# Changing a nanobody's loops against a multi-ubiquitin domain-containing protein

An arginine in a loop near the N terminus stood out at this site, a positive charge on a surface rich in glutamates. It belonged to the target, a multi-ubiquitin domain-containing protein from unclassified Actinomycetota, possibly represented here by just one domain. The binder was a 119-residue nanobody. All structures and binding outcomes below were predicted, not measured.

Target: MNARDERHEFEISIDGEEYTLTQKEMPATEILSLAGKSYDAFYLVEMRADHTRAEYKDGSAVVKLHNGLKFITVHVGPTPVS

Starting nanobody: EVQLVESGGGLVQPGGSLRLSCAASGRNFMGRPYGWFRQAPGQEREFVALIYPGGSSTDYSDSAKGRFTISRDNAKNTVYLQMNSLKPEDTGVYFCAARSLSSREFAYWGQGTQVTVSS

Folding the sequences together gives this model.
């Protein structure tokens, strides 16, 4: 055990699968990649217990982690090049 | 259900290297922390190394620091332990273990692979 280890375990879910993480923050794209998906075709949505949602359509958005976070991945379909 | 199968153990001379592999099958490989433990005859099982999902933290026992490296390949559902500068004191059965989804306990264990460091 290292006294400089501020390691806090956060149990989150992504599409119903549980993940044990230690980072206090992660970019949304990294969270999505834990489920094997990319922002080319999906984006991350946080589902809260009070029925509110946070859509992370910008994959570079930094998400603060805590126990019990629930995410889903949402497919956006083909993305045209503008 | 998680099943774990270790491989890569064997007989090696002091100062040698071995790479252990832990093939995992079952649910949610990517979301679980994995660890390596070892047990010498007549001794209690002891922690060697721990790895978290997604390239997050690793942790090592004092005896492993600087000599052993834990890694994981999520595409292959495999956890590795690279062991360098092996000493006779590293002799033992090495177990791969996976955390339960609902607790902080290691609930799933492999059968173990024997590592013997002897001339």
């Amino acid at each position: 055990m290292n006294a400089r280890d501020e390691r806090h375990e956060f149990e989150i879910s992504i599409d119903g699968e549980e993940y044990t993480l230690t980072q206090k923050e992660m970019p949304a794209t990294e969270i999505l990649s834990l489920a094997g998906k990319s922002y080319d075709a999906f984006y991350l949505v946080e589902m809260r217990a009070d029925h509110t949602r946070a859509e992370y359509k910008d994959g570079s958005a930094v998400v603060k982690l805590h126990n019990g976070l629930k995410f889903i991945t949402v497919h956006v379909g083909p993305t045209p090049v503008s | 259900e998680v099943q774990l199968v270790e491989s890569g153990g064997g007989l090696v001379q002091p100062g040698g290297s071995l790479r252990l592999s832990c093939a995992a099958s079952g649910r949610n490989f990517m979301g679980r922390p994995y660890g390596w433990f070892r047990q010498a005859p007549g001794q209690e099982r002891e922690f060697v190394a721990l790895i978290y999902p997604g390239g997050s933290s690793t942790d090592y026992s004092d005896s492993a620091k600087g000599r052993f490296t834990i890694s994981r390949d999520n595409a292959k559902n495999t956890v590795y332990l690279q062991m360098n500068s092996l000493k006779p004191e590293d002799t033992g059965v090495y177990f791969c273990a996976a955390r339960s989804l609902s607790s902080r306990e290691f609930a799933y264990w492999g059968q173990g692979t024997q590592v013997t460091v002897s001339s």

Numbering runs sequentially along each chain, without an antibody scheme. Every change was made in the binder, on the best design so far, called the template. The starting template had no reliable pose on the target, so what its residues touched was unknown.

## G31L, Y52E and G54K

The first variant replaced Gly31 in CDR1 with leucine and put opposite charges at Tyr52 and Gly54 in CDR2. These changes made the binder less sticky in the prediction. No dependable pose emerged to explain why.

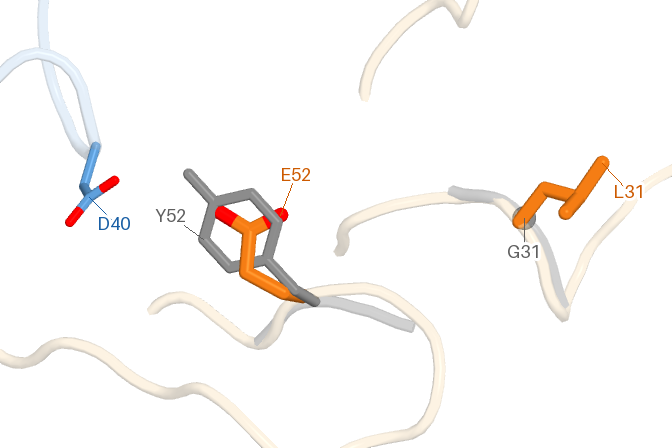
Y52E and G31L near target Asp40, with the old binder laid onto the new pose (old side chains gray, new ones orange, target residues blue). Dashes in these pictures mark polar contacts in a single prediction; some don't hold up in repeat predictions, and the text doesn't count them.

## N28Y, L50M and R104F

Asn28 in CDR1 and Arg104 in CDR3 became aromatic, and Leu50 in CDR2 became methionine. The result was a looser predicted binder than the template. Its placement stayed uncertain despite the added aromatic surface.

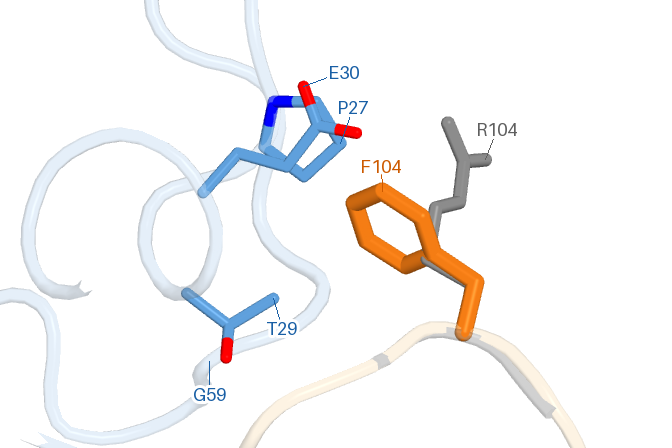
R104F near target Pro27, Thr29, Glu30 and Gly59, with the old binder laid onto the new pose.

## G31A

This change added only a methyl group to Gly31 in CDR1. Of the two designs, the template was the better predicted binder. There were no trustworthy contacts to inspect, but the loop may have needed glycine's small size or backbone freedom.

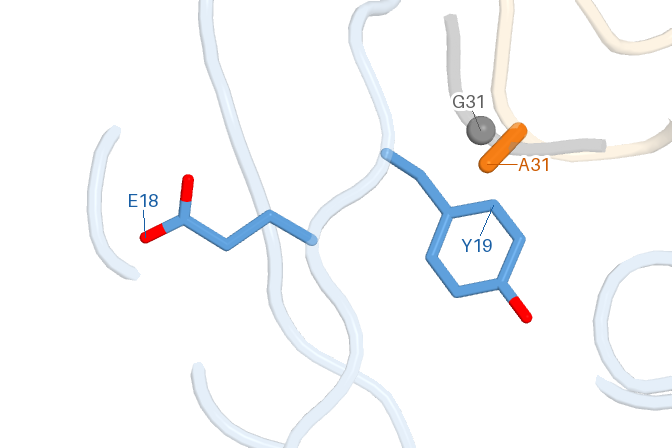
G31A beside target Glu18 and Tyr19.

## L101E

Hydrophobic Leu101 in CDR3 became a negatively charged glutamate. The binder was expected to hold about as tightly as before. Its pose remained unresolved, and the template kept leucine.

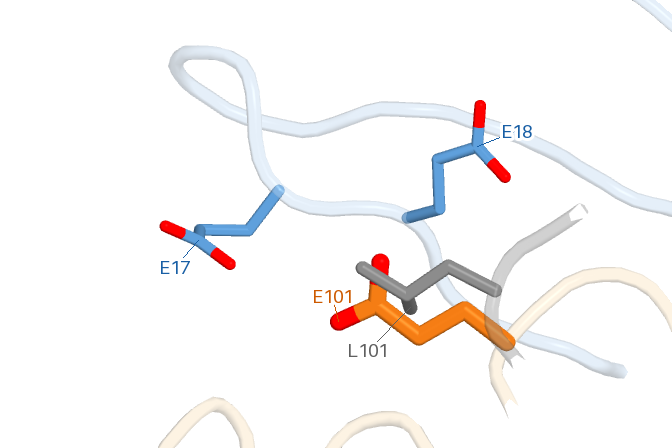
L101E beside target Glu17 and Glu18.

## Y52S

Tyr52 in CDR2 gave up its ring for serine's short side chain. This lowered the predicted stickiness. The ring may have been useful, although neither design was placed well enough to show how.

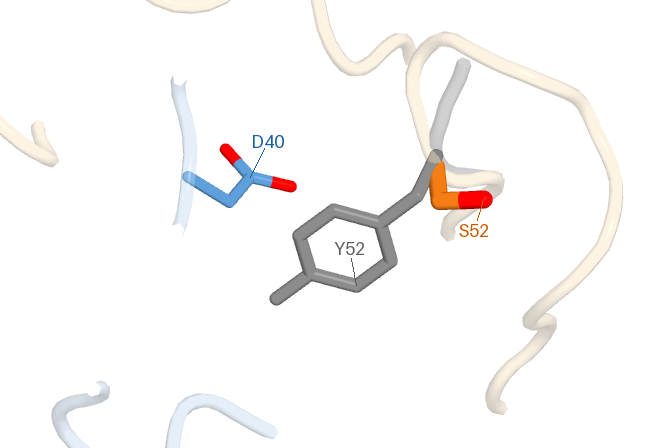
Y52S near target Asp40, with the old binder superposed on the new pose.

## S56R

Ser56 in CDR2 became a long, positively charged arginine. The resulting binder was predicted to be about as tight as the template, which stayed. No clear pose appeared, so extra positive charge here seemed insufficient, even against an acidic target.

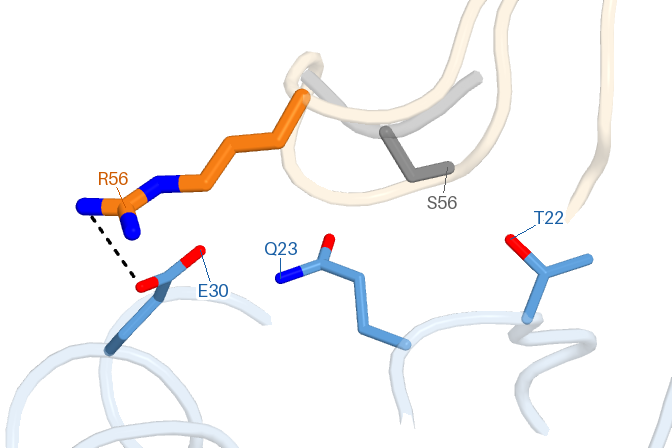
S56R with target Thr22, Gln23 and Glu30.

## M30V, R99F and S103N

Met30 in CDR1 became valine, while Arg99 and Ser103 in CDR3 became phenylalanine and asparagine. Between template and variant, the prediction favored the template. Without a settled pose, the loss could not be traced to any contact.

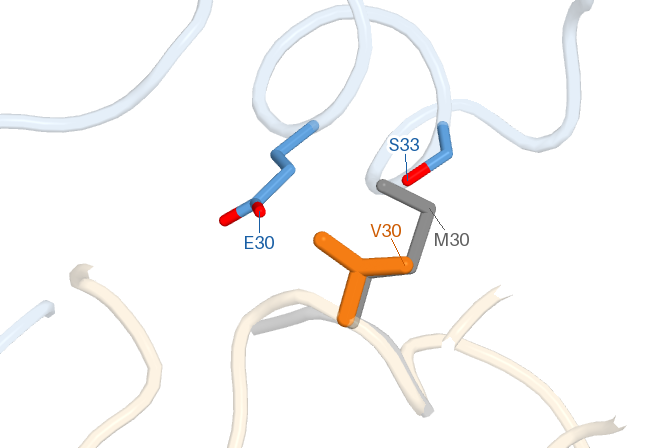
M30V near target Glu30 and Ser33, with the old binder laid onto the new pose.

## G31L

Gly31 became leucine again, this time alone. That left the binder holding less tightly in the model, still without a credible pose. Since alanine had also done worse, the likely problem was the loss of glycine itself.

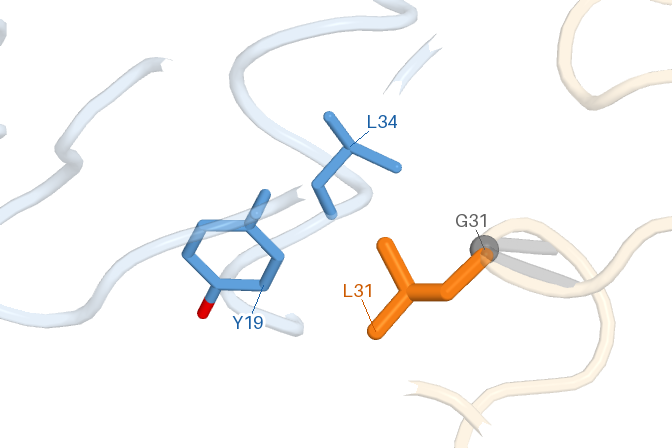
G31L near target Tyr19 and Leu34, with the old binder superposed on the new pose.

## R27L, Y52S and R99H

This variant replaced Arg27 in CDR1, Tyr52 in CDR2 and Arg99 in CDR3. Together the changes reduced predicted binding, and the interface remained undefined. Y52S had been unfavorable alone, so the arginines' share was unclear.

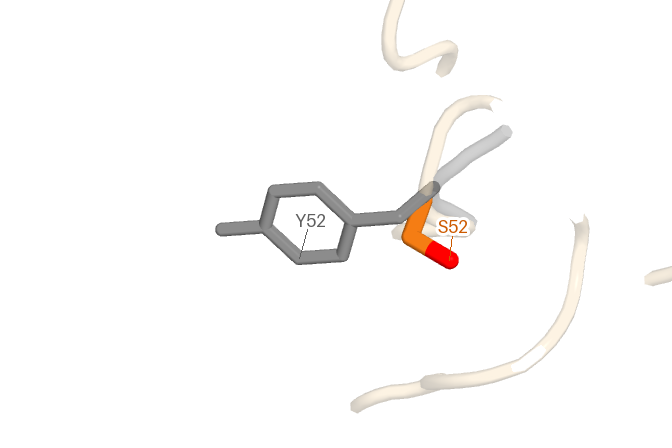
Y52S with the old binder laid onto the new pose and no target residue close enough to draw.

## G31K, P53F and S103D

Gly31 became lysine, Pro53 in CDR2 became phenylalanine, and Ser103 became aspartate. The product was a looser computed binder than the template, with no firm placement. This fitted the preference for Gly31 without isolating it.

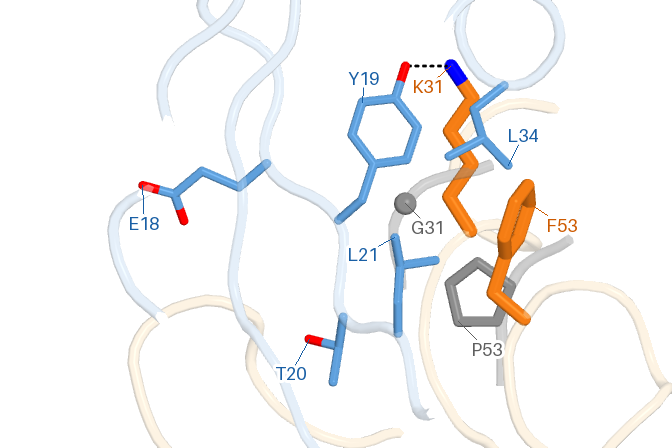
P53F and G31K with target Glu18, Tyr19, Thr20, Leu21 and Leu34.

## G54T, R99S and R104M

Gly54 became threonine, and Arg99 and Arg104 in CDR3 became neutral. The template was the stronger predicted binder of the pair. Removing positive charge may have weakened attraction to the acidic target, but no reliable contacts were available to support that idea.

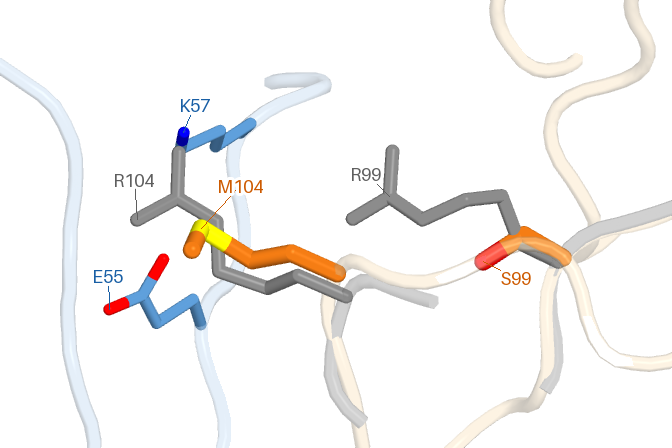
R104M and R99S near target Glu55 and Lys57, with the old binder laid onto the new pose.

## G54V, S57D and S102G

In CDR2, Gly54 became valine and Ser57 became aspartate, while Ser102 in CDR3 became glycine. The binder was predicted to hold far more tightly, and this variant became the template.

A defined pose now appeared. Binder Asp57 formed a salt bridge with target Arg7 and hydrogen bonds to target Thr22 and Gln23, all loop residues. Binder Val54 rested against that same glutamine, while binder Gly102 only grazed target Glu11 and Glu18.

A carboxylate can both pair with arginine and accept hydrogen bonds, which made Asp57 a plausible anchor, with valine adding compact packing nearby. The three changes arrived together, however, so none could take sole credit.

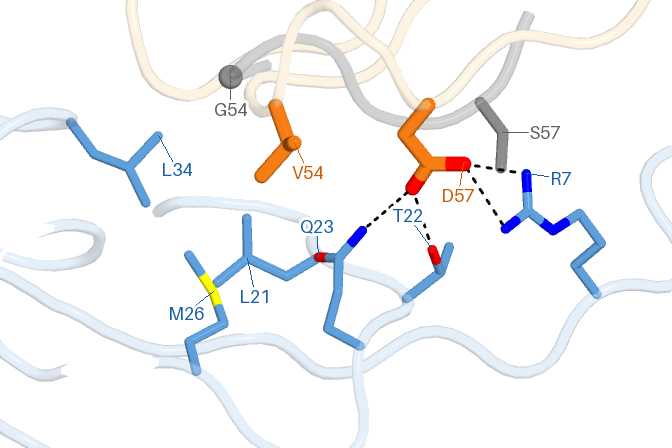
S57D and G54V with target Arg7, Leu21, Thr22, Gln23, Met26 and Leu34.

## N28H, G31I and P53Y

All three changes enlarged residues at the interface. Binder Asn28 had hydrogen-bonded to the backbone of target Glu18, Gly31 had made a backbone-to-backbone hydrogen bond with target Thr20, and Pro53 had lain against target Thr20 and Leu21.

The changes rendered the binder far less sticky in the prediction, and the defined pose was lost. Backbone pairing requires a close approach, so the added bulk may have crowded the target strand. Losing proline could also have reshaped CDR2.

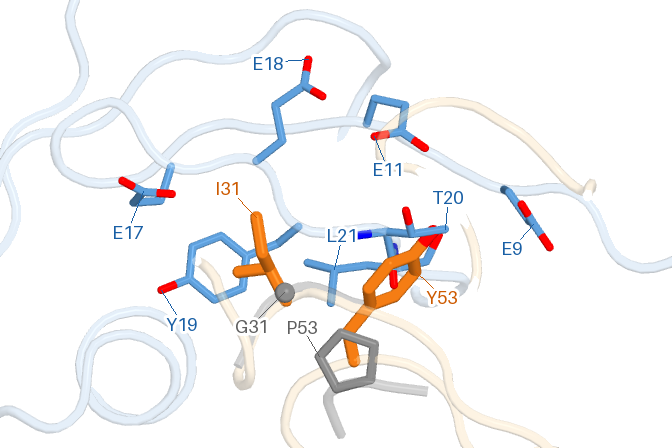
P53Y and G31I laid onto the earlier pose, near target Glu9, Glu11 and Glu17 through Leu21.

## N28S

Binder Asn28, which had bonded to the backbone of target Glu18, was shortened to serine. The result was about as tight a predicted binder as the template, which was retained. Ser28 merely brushed target Glu17, suggesting that the original hydrogen bond had contributed little.

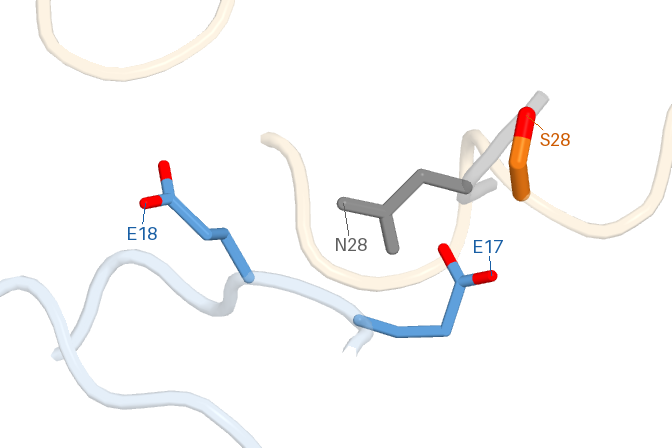
N28S beside target Glu17 and Glu18.

## M30A

Binder Met30 in CDR1, which had packed against target Tyr19 and the helix residue Leu34, was cut back to alanine. Of the two designs, the variant was the better predicted binder, and it became the template.

Ala30 kept the contact with target Tyr19 but no longer reached target Leu34. Elsewhere, the backbone of binder Gly102 gained a hydrogen bond to target Glu11, and binder Tyr52 stopped packing against target Thr20. The smaller side chain may have let the loops settle more comfortably, while avoiding the cost of immobilizing a flexible methionine.

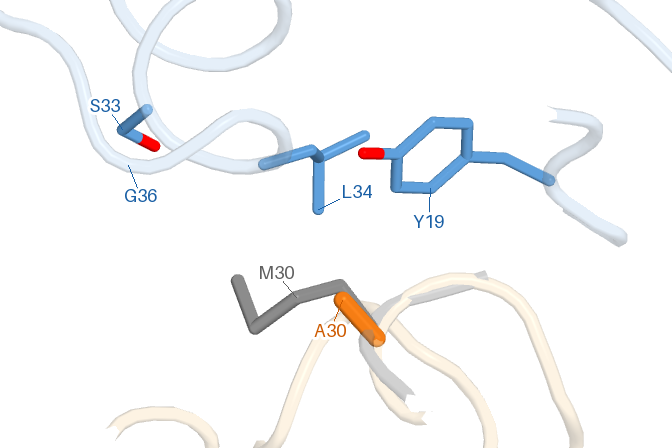
M30A with target Tyr19, Ser33, Leu34 and Gly36.

## Y34V, G55A and S56T

Binder Tyr34 in CDR1 became valine, while Gly55 and Ser56 in CDR2 became alanine and threonine. None had touched the target consistently. The changes left the binder holding more tightly in the model, and all were carried forward.

The new residues made no lasting target contacts either. In CDR3, binder Leu101 gained packing against target Glu18, and Gly102 lost its hydrogen bond to target Glu11. An indirect effect on loop shape was possible, but the contacts did not clearly explain the gain.

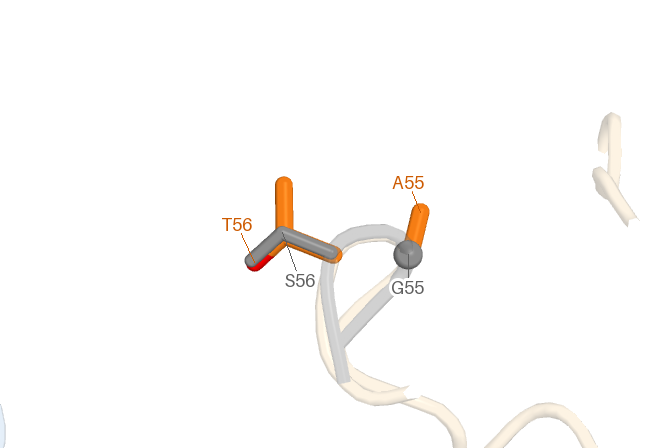
S56T and G55A, with no target residue close enough to draw.

## Y52K, V54Q and D57S

These changes all fell in CDR2. In the current template, Tyr52 had hydrogen-bonded to target Glu9 and packed against target Glu9, Thr20 and Thr22. Binder Val54 had touched target Gln23 and Met26, and Asp57 had engaged target Arg7, Thr22 and Gln23.

The changes made the binder far less sticky by prediction, and it could no longer be placed reliably. An aromatic ring, a compact hydrophobic group and a salt-bridging charge had gone at once. This suggested that CDR2 carried much of the interface, without showing which residue mattered most.

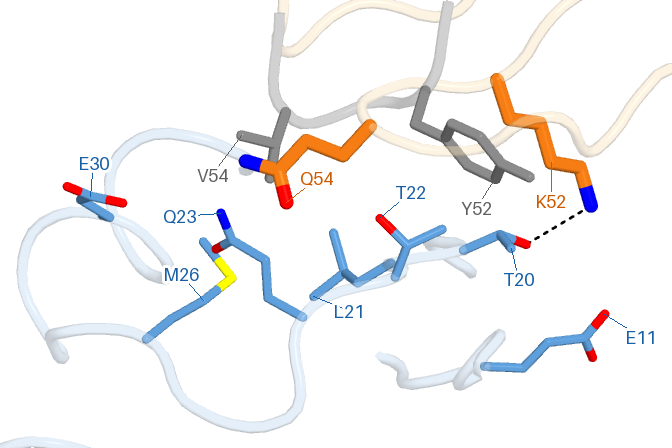
V54Q and Y52K with target residues including Thr20, Leu21, Thr22, Gln23 and Met26.

## N28R, G31A and Y52F

Binder Asn28, by now hydrogen-bonded to target Glu17, became arginine. Gly31, paired with the backbone of target Thr20, became alanine. Tyr52, bonded to target Glu9, lost its hydroxyl. The resulting binder was predicted to be looser than the template.

This time a defined pose survived. Binder Arg28 lay against target Glu17 and hydrogen-bonded to target Tyr19 and the backbone of target Leu34. Ala31 kept the backbone bond and touched target Tyr19. Phe52 kept the ring's packing but lost the hydrogen bond, and binder Pro53 lost contact with target Leu21.

The missing hydroxyl may have mattered, as may alanine, which had been unfavorable alone in the starting design. Either way, the new contacts did not add up to a gain.

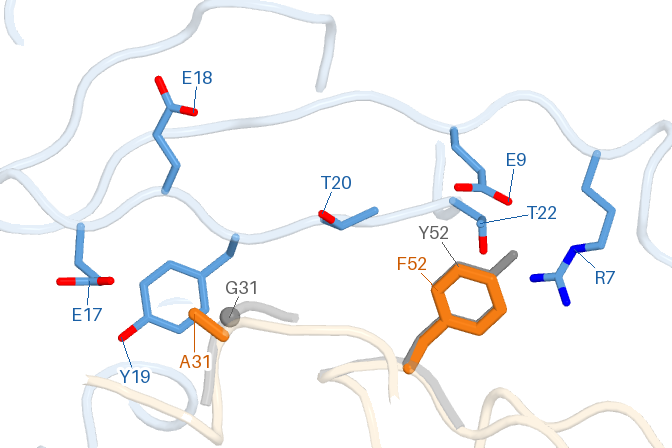
Y52F and G31A with target Arg7, Glu9, Glu17 through Thr20, and Thr22.

## R27Y, T58N and R99S

Binder Arg27 and Arg99, which had formed salt bridges with target Glu17 and Glu9 respectively, became tyrosine and serine. Thr58 in CDR2, only lightly touching target Arg7, became asparagine. Of the two designs, the template was by far the better predicted binder.

The variant had no dependable pose. Losing the charged partners of those glutamates was the likeliest cause, in keeping with the earlier losses whenever Arg99 was replaced, although neither arginine was ever changed alone.

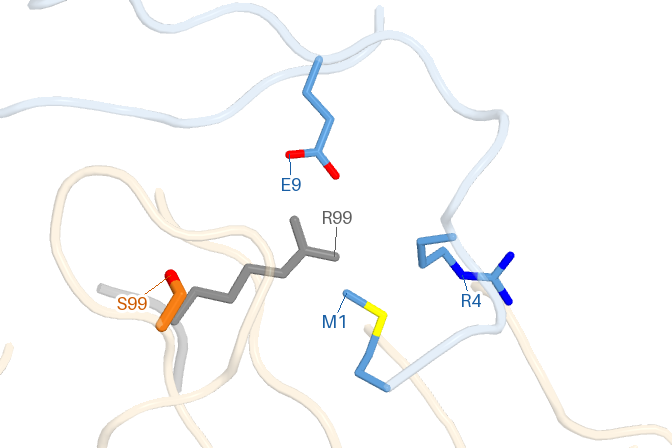
R99S laid onto the earlier pose, near target Met1, Arg4 and Glu9.

## The final design and what the target favored

The best design was the template formed by Y34V, G55A and S56T, which also carried M30A, G54V, S57D and S102G. It was predicted to bind far better than the start, with moderate confidence in its interface.

Final nanobody: EVQLVESGGGLVQPGGSLRLSCAASGRNFAGRPVGWFRQAPGQEREFVALIYPVATDTDYSDSAKGRFTISRDNAKNTVYLQMNSLKPEDTGVYFCAARSLGSREFAYWGQGTQVTVSS

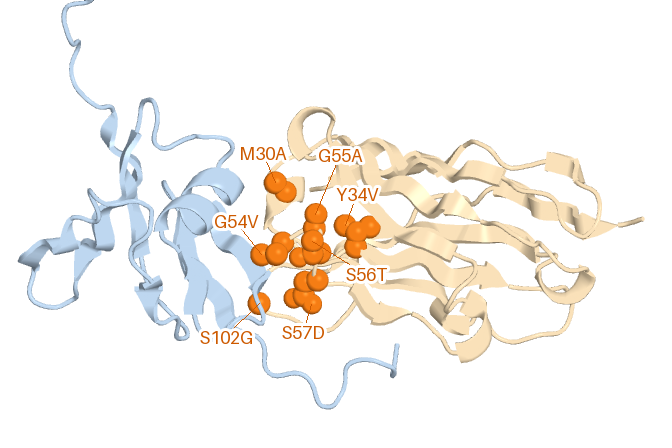
The final complex, with the target pale blue, the binder pale orange and side chains that differ from the start as orange spheres.

The predictions favored charges matched to their local partners. Binder Asp57 and Asp59 paired with target Arg7, while binder Arg27 and Arg99 paired with target Glu17 and Glu9. Binder Arg104 added a hydrogen bond to the backbone of target Arg7 and packed against target Glu9.

They also favored a close fit along the target from Glu18 to Gln23. On the binder, that meant glycine at 31 for the backbone approach, a ring with a hydroxyl at 52, prolines at 33 and 53, and a compact valine at 54. Alanine did better than methionine at binder position 30, while position 28 tolerated serine.

The changes to avoid, by these predictions, were adding a side chain at binder position 31, crowding the target strand, stripping CDR2 of its ring and acidic contact, and removing the arginines that faced glutamates. Much of that evidence came from grouped changes, so it supported the overall pattern more firmly than any single residue.